# A nanobody on the helices and strands of YgiN

The surface covered in this study belongs to the quinol monooxygenase YgiN from Actinomycetota. It combines helices bearing several charged side chains with strands rich in hydrophobic ones. The binder is a nanobody, numbered sequentially along its chain, as is the target. All structures and binding outcomes here are predictions from modelled interfaces, and none is measured.

Target sequence, possibly one domain of the protein: MHVMIRSKVGAEHVERSLELLREVYAELDRVRPERLRYASYQLDDKVTFVAFAEMDGPEVLRPLEAFQRYRAALDEFCEDPPELTMLDEVGSYGFR

Starting nanobody: DVQLVESGGGLVQPGGSLRLSCAASESISSSGLMAWYRQGPGEQRELVAVISGNGIPSYADSVKGRFTISRDNAKNMVYLLMSNLRPEDTAVYYCNRLWGGPWGQGTQVTVSS

Co-folded model of the target and the binder:
């Protein structure tokens, strides 16, 4: 399945959000879960983060401790609630 | 940890409707994504519907137009209104935070003539 997640954090939480995301990617580099593609982007307003994920199901993310810390932190950091949109892939090129 | 209790399942004929309820043991954060999942016989648990803290839903293609997710943050409730049910909707339905938390017992939905 393919999903897009959009999160907008309070400005005072941006640095901590980035630190938590770096921990997520360090965990992903170490664990290398199969059949997960995950990319995170910070928008130019600095407070909005967009992530794209491709995975077989939601269970691939549940055992990832750094991801769970990041997800839990977003429950407190976001000014607007995070939004998830389930996507239909039309195509991709060069995107990993 | 928030404990979640699912209810409202049952036996229903094809084309029928059910409303599932999910009661949380403590306040659900308005910024938290909540979800309904289902697990059919011999299958992996799959994501069915997601709702943001401010009520923005998203659905799997298999249920679009038939299912409606909603939430009532004041009551710590999440709902799944299922209509035009089909035999392939037969599953145990679970409510949870989108990517975490322990699973409840779920509620069985059986669609059979």
């Amino acid at each position: 399945m393919h999903v897009m997640i959009r999160s907008k954090v309070g400005a005072e939480h941006v640095e901590r959000s980035l630190e938590l995301l770096r921990e997520v990617y360090a965990e992903l580099d170490r664990v290398r879960p199969e059949r997960l593609r995950y990319a995170s982007y910070q928008l130019d307003d600095k407070v909005t983060f967009v992530a794209f994920a491709e995975m077989d199901g939601p269970e691939v993310l549940r055992p990832l401790e750094a991801f769970q810390r990041y997800r839990a932190a977003l429950d407190e950091f976001c000014e607007d609630p995070p939004e998830l949109t389930m996507l239909d892939e039309v195509g991709s090129y060069g995107f990993r | 940890d928030v404990q979640l209790v699912e209810s409202g399942g049952g036996l229903v004929q094809p084309g029928g409707s059910l409303r599932l309820s999910c009661a949380a043991s403590e306040s659900i954060s308005s910024s938290g994504l909540m979800a309904w999942y289902r697990q059919g016989p011999g299958e992996q648990r799959e994501l069915v519907a997601v709702i943001s803290g401010n009520g923005i839903p998203s659905y799997a293609d298999s249920v679009k137009g038939r299912f409606t997710i909603s939430r009532d943050n004041a009551k710590n409730m999440v709902y799944l209104l299922m209509s035009n049910l089909r035999p392939e909707d037969t599953a145990v339905y679970y409510c949870n935070r989108l990517w975490g938390g322990p699973w409840g017992q779920g509620t069985q939905v059986t669609v059979s003539s």

At the outset, the nanobody's CDR3 lies against the target's helical residues from P58 to D75, while CDR1 reaches from the target's D75 to L84. CDR2 follows the target's P81 to M86. The framework contributes too, with R45 forming a salt bridge to the target's E59. Each variant is built on the current lead, the best design so far, and compared with it.

## 1. W99→H + G100→P

In CDR3, W99 packs against the target's M1, M55, P58, L61, F67 and R71 and makes a backbone hydrogen bond with Q68. The backbone of neighbouring G100 bonds to the target's R62. With W99→H + G100→P introduced, predicted affinity falls sharply.

No reliable pose emerges. Histidine shrinks the ring, while proline restricts the backbone and removes its amide hydrogen. The two effects cannot be separated here, and the starting design remains the current lead.

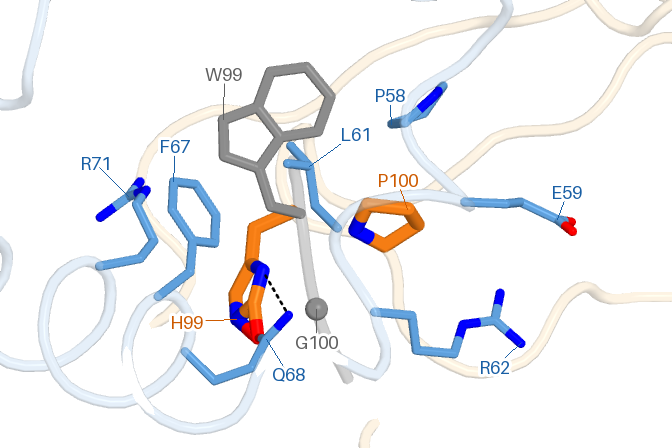
W99→H + G100→P near the target's P58, R62, F67 and R71, with old side chains in gray, new ones in orange and target residues in blue. Each close-up shows one of several predicted models, with close polar atoms joined by dashes; the description keeps to bonds found in a majority of the models.

## 2. S31→Y + N54→Q

S31 in CDR1 rests on the target's D75 and hydrogen-bonds to its backbone, while N54 in CDR2 touches the target's P81. The binder with S31→Y + N54→Q is predicted to be a much weaker hit than the current lead.

Its placement is uncertain. Both side chains grow, and tyrosine may be too bulky for a position so close to the target's backbone, though the glutamine could also contribute. Neither is kept.

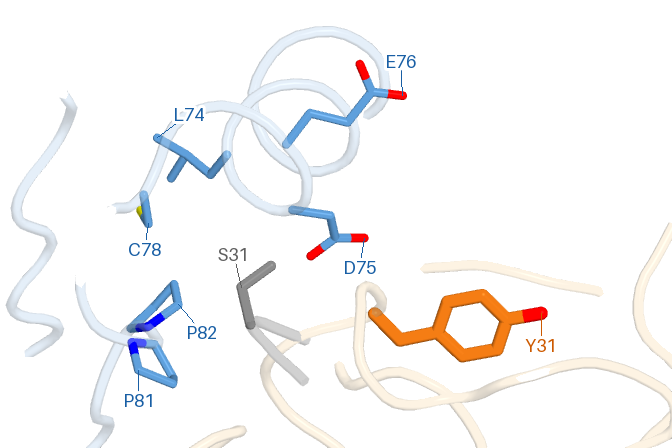
S31→Y, laid onto the earlier design's pose, near the target's L74, D75, P81 and P82.

## 3. L33→I + L98→S

L33 in CDR1 lies across the target's P82, E83 and L84, and L98 in CDR3 also contacts that L84. The predicted affinity class for L33→I + L98→S improves.

I33 holds the target's P82 and L84, whereas S98 only grazes P58 and L84. The binder's W103 gains a hydrogen bond to the target's E59, but several contacts disappear, including those of W99 with the target's P58 and G100 with R62. Less bulk around the target's L84 may let the loops settle better, although neither mutation can be credited alone. Both enter the current lead.

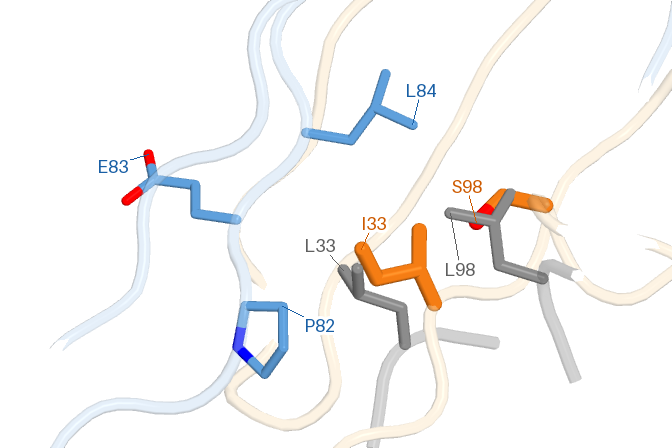
L33→I + L98→S beside the target's P82, E83 and L84.

## 4. I33→F + S98→H

These mutations put rings at the same two positions, where I33 contacts the target's P82 and L84 and S98 makes little contact. With I33→F + S98→H introduced, computed affinity falls.

The pose shifts. F33 forms backbone hydrogen bonds with the target's P82 and E83, H98 bonds to its R71, and the binder's K64 gains a salt bridge to D88. Meanwhile the binder's I56, S58 and W99 lose their packing on the target's E83, T85 and R71, respectively. The new bonds apparently fail to repay the displacement, and the pair is dropped.

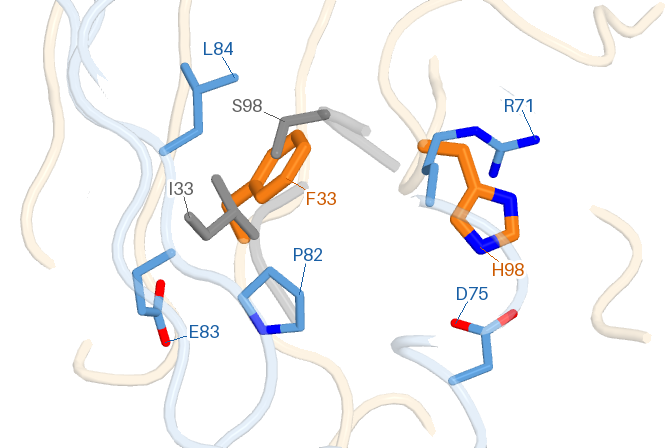
I33→F + S98→H, with the old binder laid onto the new pose, near the target's R71, D75, P82, E83 and L84.

## 5. N54→Y + G100→H

N54 in CDR2 sits against the target's P81, and G100 in CDR3 now just brushes its P58. The binder with N54→Y + G100→H is predicted to be a far weaker hit than the current lead.

No dependable pose is found. Glycine may supply a backbone shape or clearance that histidine cannot, but the tyrosine is an equally possible cause. Both are discarded.

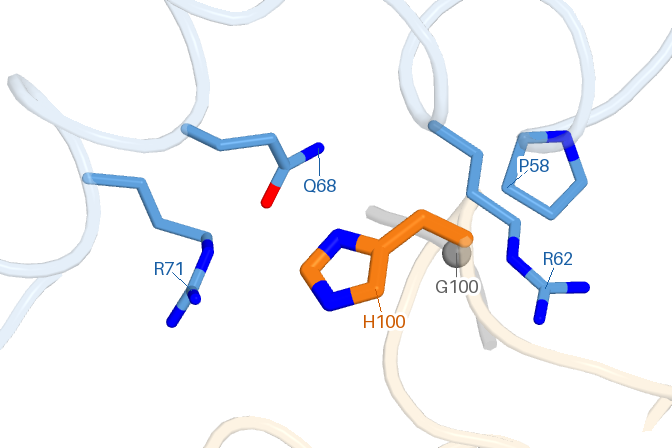
G100→H, laid onto the earlier design's pose, near the target's P58, R62, Q68 and R71.

## 6. I33→V + I56→L

I33 in CDR1 spans the target's P82 and L84, while I56 in CDR2 leans on its E83. The predicted affinity class for I33→V + I56→L is compromised.

V33, one carbon smaller, retains the target's L84 but loses P82. L56 still meets the target's E83, and the binder's V50 regains contact with M86. Valine's shorter reach is a plausible cost, though the leucine may share the blame. Both isoleucines stay.

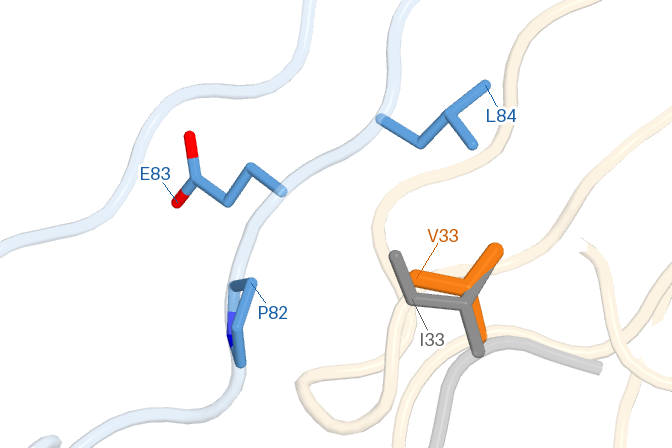
I33→V beside the target's P82, E83 and L84.

## 7. I56→L + Y59→E

Both positions lie in CDR2, where I56 contacts the target's E83 and Y59 scarcely reaches its M86. With I56→L + Y59→E introduced, predicted affinity falls.

The two new side chains keep much the same contacts. Elsewhere, the binder's D1 gains a salt bridge to the target's R62, and I33 loses the target's P82. Both variants carrying I56→L lose that proline contact, which suggests that it matters but does not isolate a cause. The current lead stands.

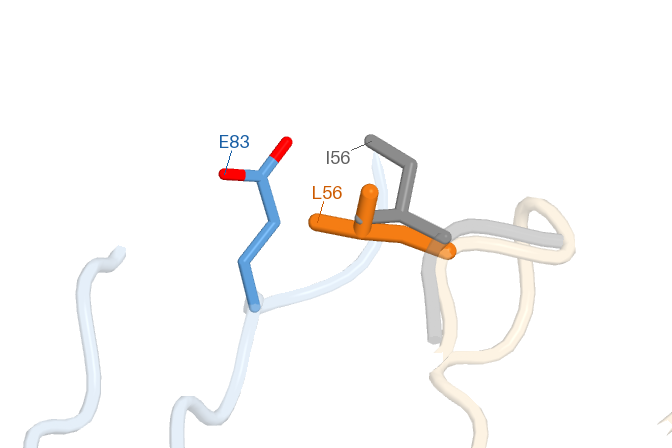
I56→L beside the target's E83.

## 8. W99→H

In the current lead, W99 of CDR3 packs against the target's F67 and R71, a smaller footprint than it had at the start. The binder with W99→H is predicted to be a stronger hit than the current lead.

H99 preserves both contacts and restores the backbone hydrogen bond to the target's Q68. The binder's S31 gains packing on the target's L74 and a backbone bond to D75, and D1 pairs with the target's R62. A smaller ring seems to allow closer seating along the helix, and the mutation is carried forward. This casts suspicion on G100→P in variant 1, although positions 33 and 98 also differed there.

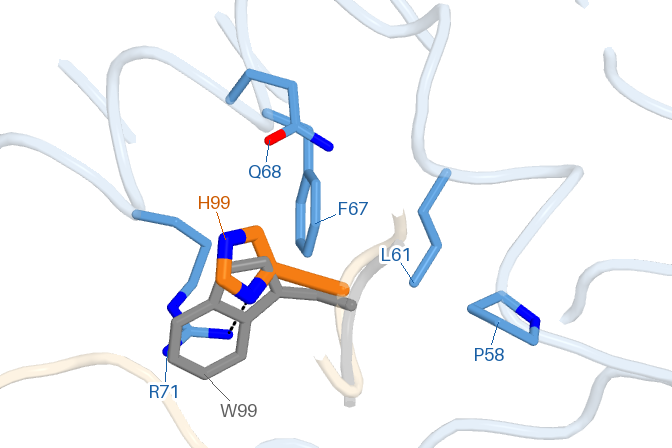
W99→H among the target's P58, L61, F67, Q68 and R71.

## 9. G53→R

G53 in CDR2 makes only glancing contact with the target's P81. The predicted affinity class for G53→R is severely compromised.

The complex has no trustworthy pose. Although acidic target residues lie nearby, arginine probably needs more room than this site offers, or disturbs a turn that depends on glycine. G53 stays.

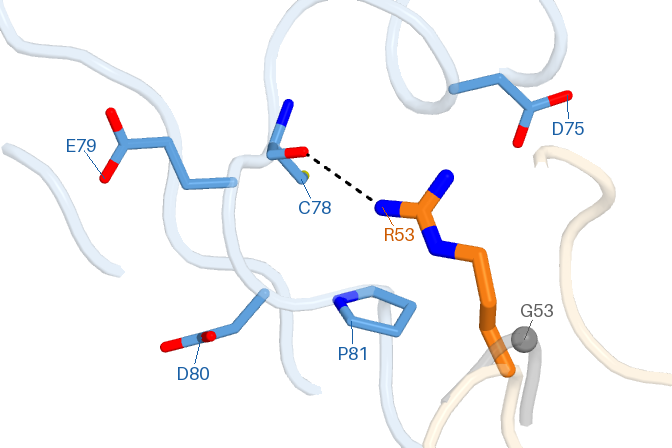
G53→R near the target's D75, C78, E79, D80 and P81.

## 10. S31→I + G100→N

S31 in CDR1 now hydrogen-bonds with the target's R71 and D75 and nestles against L74, D75 and P82. G100 in CDR3 lightly touches the target's P58 and R62. With S31→I + G100→N introduced, computed affinity falls steeply.

No convincing pose remains. Isoleucine adds bulk and cannot reproduce the bonds of the serine hydroxyl, while asparagine may alter the CDR3 backbone. Either could be responsible, and neither is retained.

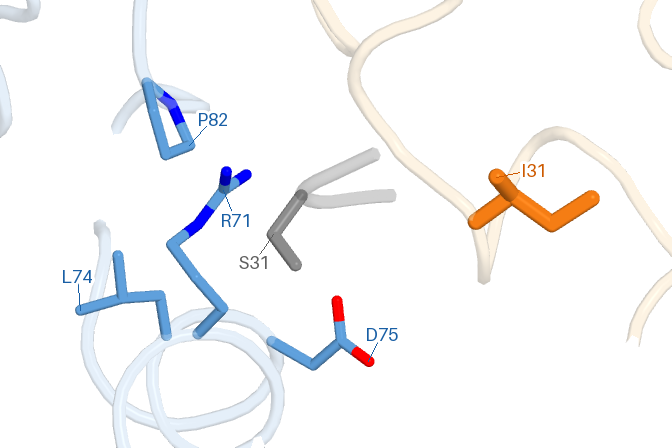
S31→I, laid onto the earlier design's pose, near the target's R71, L74, D75 and P82.

## 11. S31→F + I33→L

Within CDR1, S31 bonds to the target's R71 and D75, and I33 covers its P82, E83 and L84. The binder with S31→F + I33→L is predicted to be a much weaker hit than the current lead.

Again the pose is unresolved. Leucine at position 33 was compatible with a pose in the starting design, so the phenylalanine is the likelier cause. The pair is set aside.

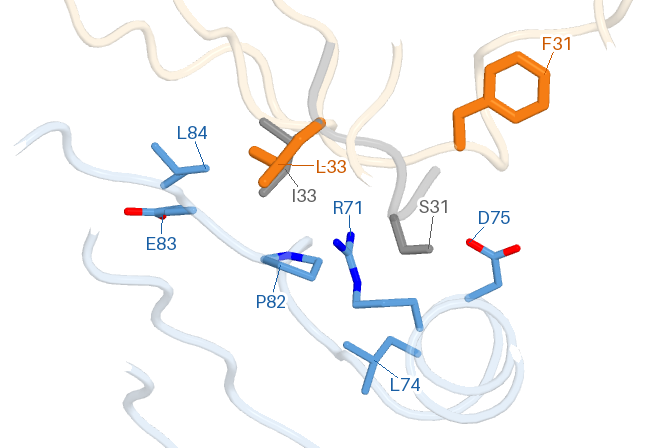
S31→F + I33→L, laid onto the earlier design's pose, near the target's R71, D75, P82 and L84.

## 12. Y59→R

Y59 in CDR2 sits at the edge of the interface, just within reach of the target's M86. The predicted affinity class for Y59→R is compromised.

R59 is equally peripheral, and the contacts do not explain the decline. Since variants with either charge here fare worse, tyrosine may help support the nanobody's own structure. It is kept.

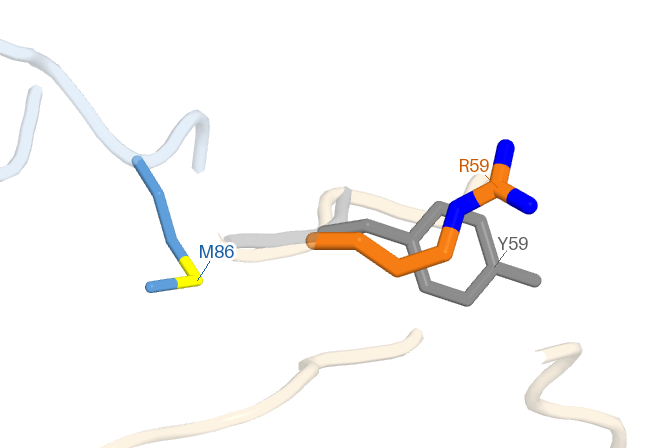
Y59→R near the target's M86.

## 13. S58→T

S58 in CDR2 lies against the target's T85 and hydrogen-bonds to the backbone of M86. With S58→T introduced, predicted affinity falls sharply.

The binder cannot be placed with confidence. Threonine keeps the hydroxyl, but its extra methyl group may crowd the target's strand or turn the hydroxyl away from its partner. Even a conservative mutation can be costly next to a backbone, and serine remains.

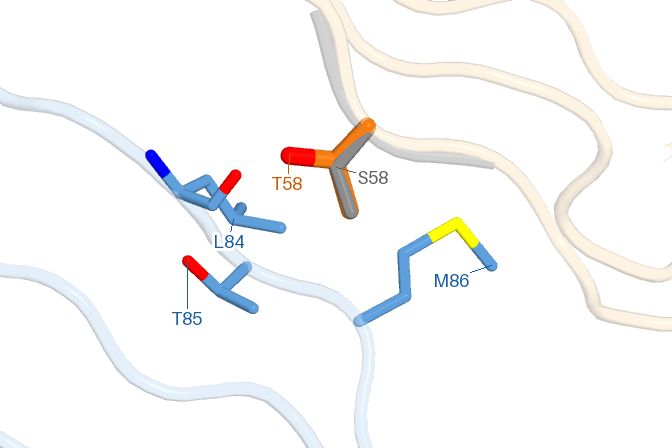
S58→T, laid onto the earlier design's pose, beside the target's L84, T85 and M86.

## 14. S31→F

This variant changes only S31, the CDR1 residue that bonds to the target's R71 and D75 and packs against L74 and P82. The binder with S31→F is predicted to be a far weaker hit than the current lead.

A pose is obtained, with F31 spread over the target's D75, C78, D80, P81 and P82. However, the hydrogen bonds at position 31 vanish, as does the one from the binder's S29 to the target's D75. Broader packing appears to be a poor exchange for this polar network, consistent with the other variants that replace S31. The mutation is rejected.

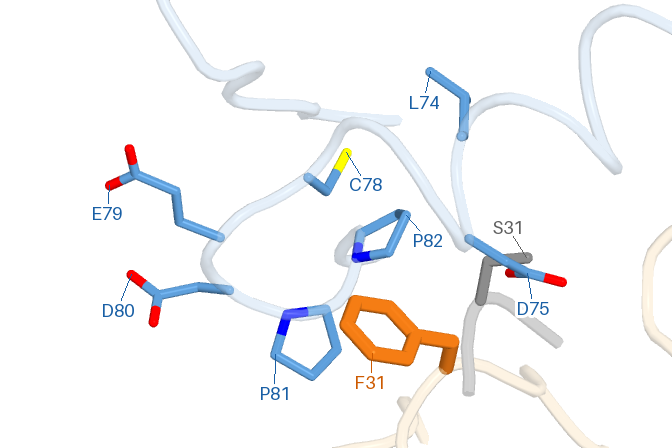
S31→F among the target's L74, D75, C78, D80, P81 and P82.

## 15. G32→A

G32 in CDR1 lies between two contact residues but only skims the target's R71. The predicted affinity class for G32→A improves.

A32 makes the same faint contact, and the binder's S58 loses its packing on the target's T85, so the contacts do not account for the gain. Alanine may steady CDR1 by limiting backbone freedom. It joins the current lead.

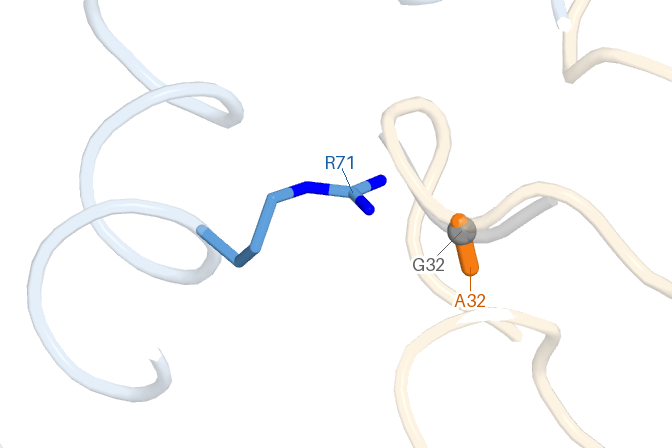
G32→A near the target's R71.

## 16. S29→L

S29 in CDR1 donates a hydrogen bond to the target's D75. With S29→L introduced, computed affinity falls steeply.

L29 hardly touches that aspartate. The binder's S31 also loses its backbone bond to the target's D75 and its packing on L74 and P82, although S58 recovers the target's T85. S29 probably helps seat the whole loop, a role that a nonpolar side chain fills poorly. The current lead is unchanged.

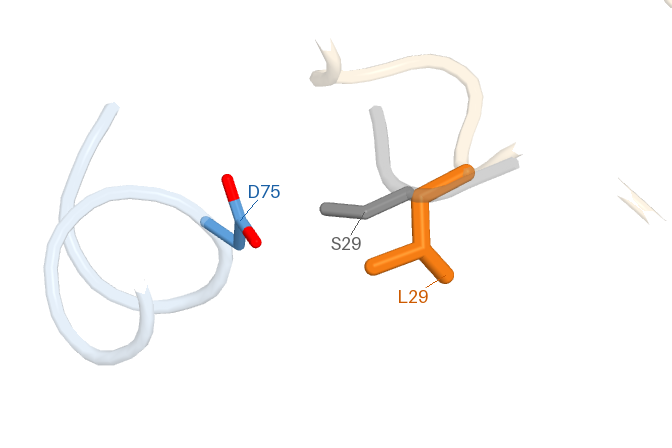
S29→L near the target's D75.

## The resulting design

The best design is variant 15, which carries G32→A + L33→I + L98→S + W99→H. Its interface is modelled with confidence, and its predicted binding is far stronger than that of the starting nanobody.

Final sequence: DVQLVESGGGLVQPGGSLRLSCAASESISSSAIMAWYRQGPGEQRELVAVISGNGIPSYADSVKGRFTISRDNAKNMVYLLMSNLRPEDTAVYYCNRSHGGPWGQGTQVTVSS

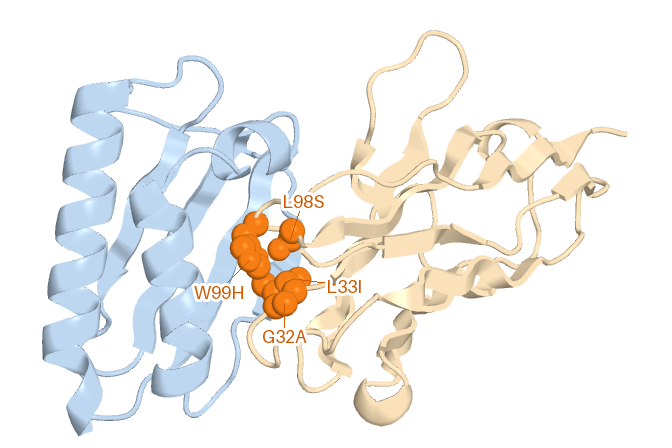
The whole final complex, with the target in pale blue, the binder in pale orange and the side chains that differ from the start as orange spheres.

## What this target wants from a binder

The predictions favor small hydrogen-bonding side chains around the target's D75, supplied by the binder's S29 and S31, with alanine next door at position 32. Along the strand, they favor medium-sized hydrophobic residues, with the binder's I33 spanning the target's P82 to L84 and I56 resting on E83. The binder's S58 should stay a serine, bonded to the backbone of the target's M86.

Against the target's F67 and R71, histidine at binder position 99 is preferred to tryptophan, at least alongside I33 and S98. The framework completes the modelled interface, with R45 and W103 engaging the target's E59, Y37 on P58 and L47 on M1 and M86, although these positions are never varied.

The predictions disfavor large side chains at binder positions 29, 31 and 53, branching at 58 and charge at 59. The binder's N54 and G100 are also best left alone, though that evidence comes only from paired mutations. Across this surface, close fit and intact hydrogen bonds to the target's D75 appear to matter more than added bulk.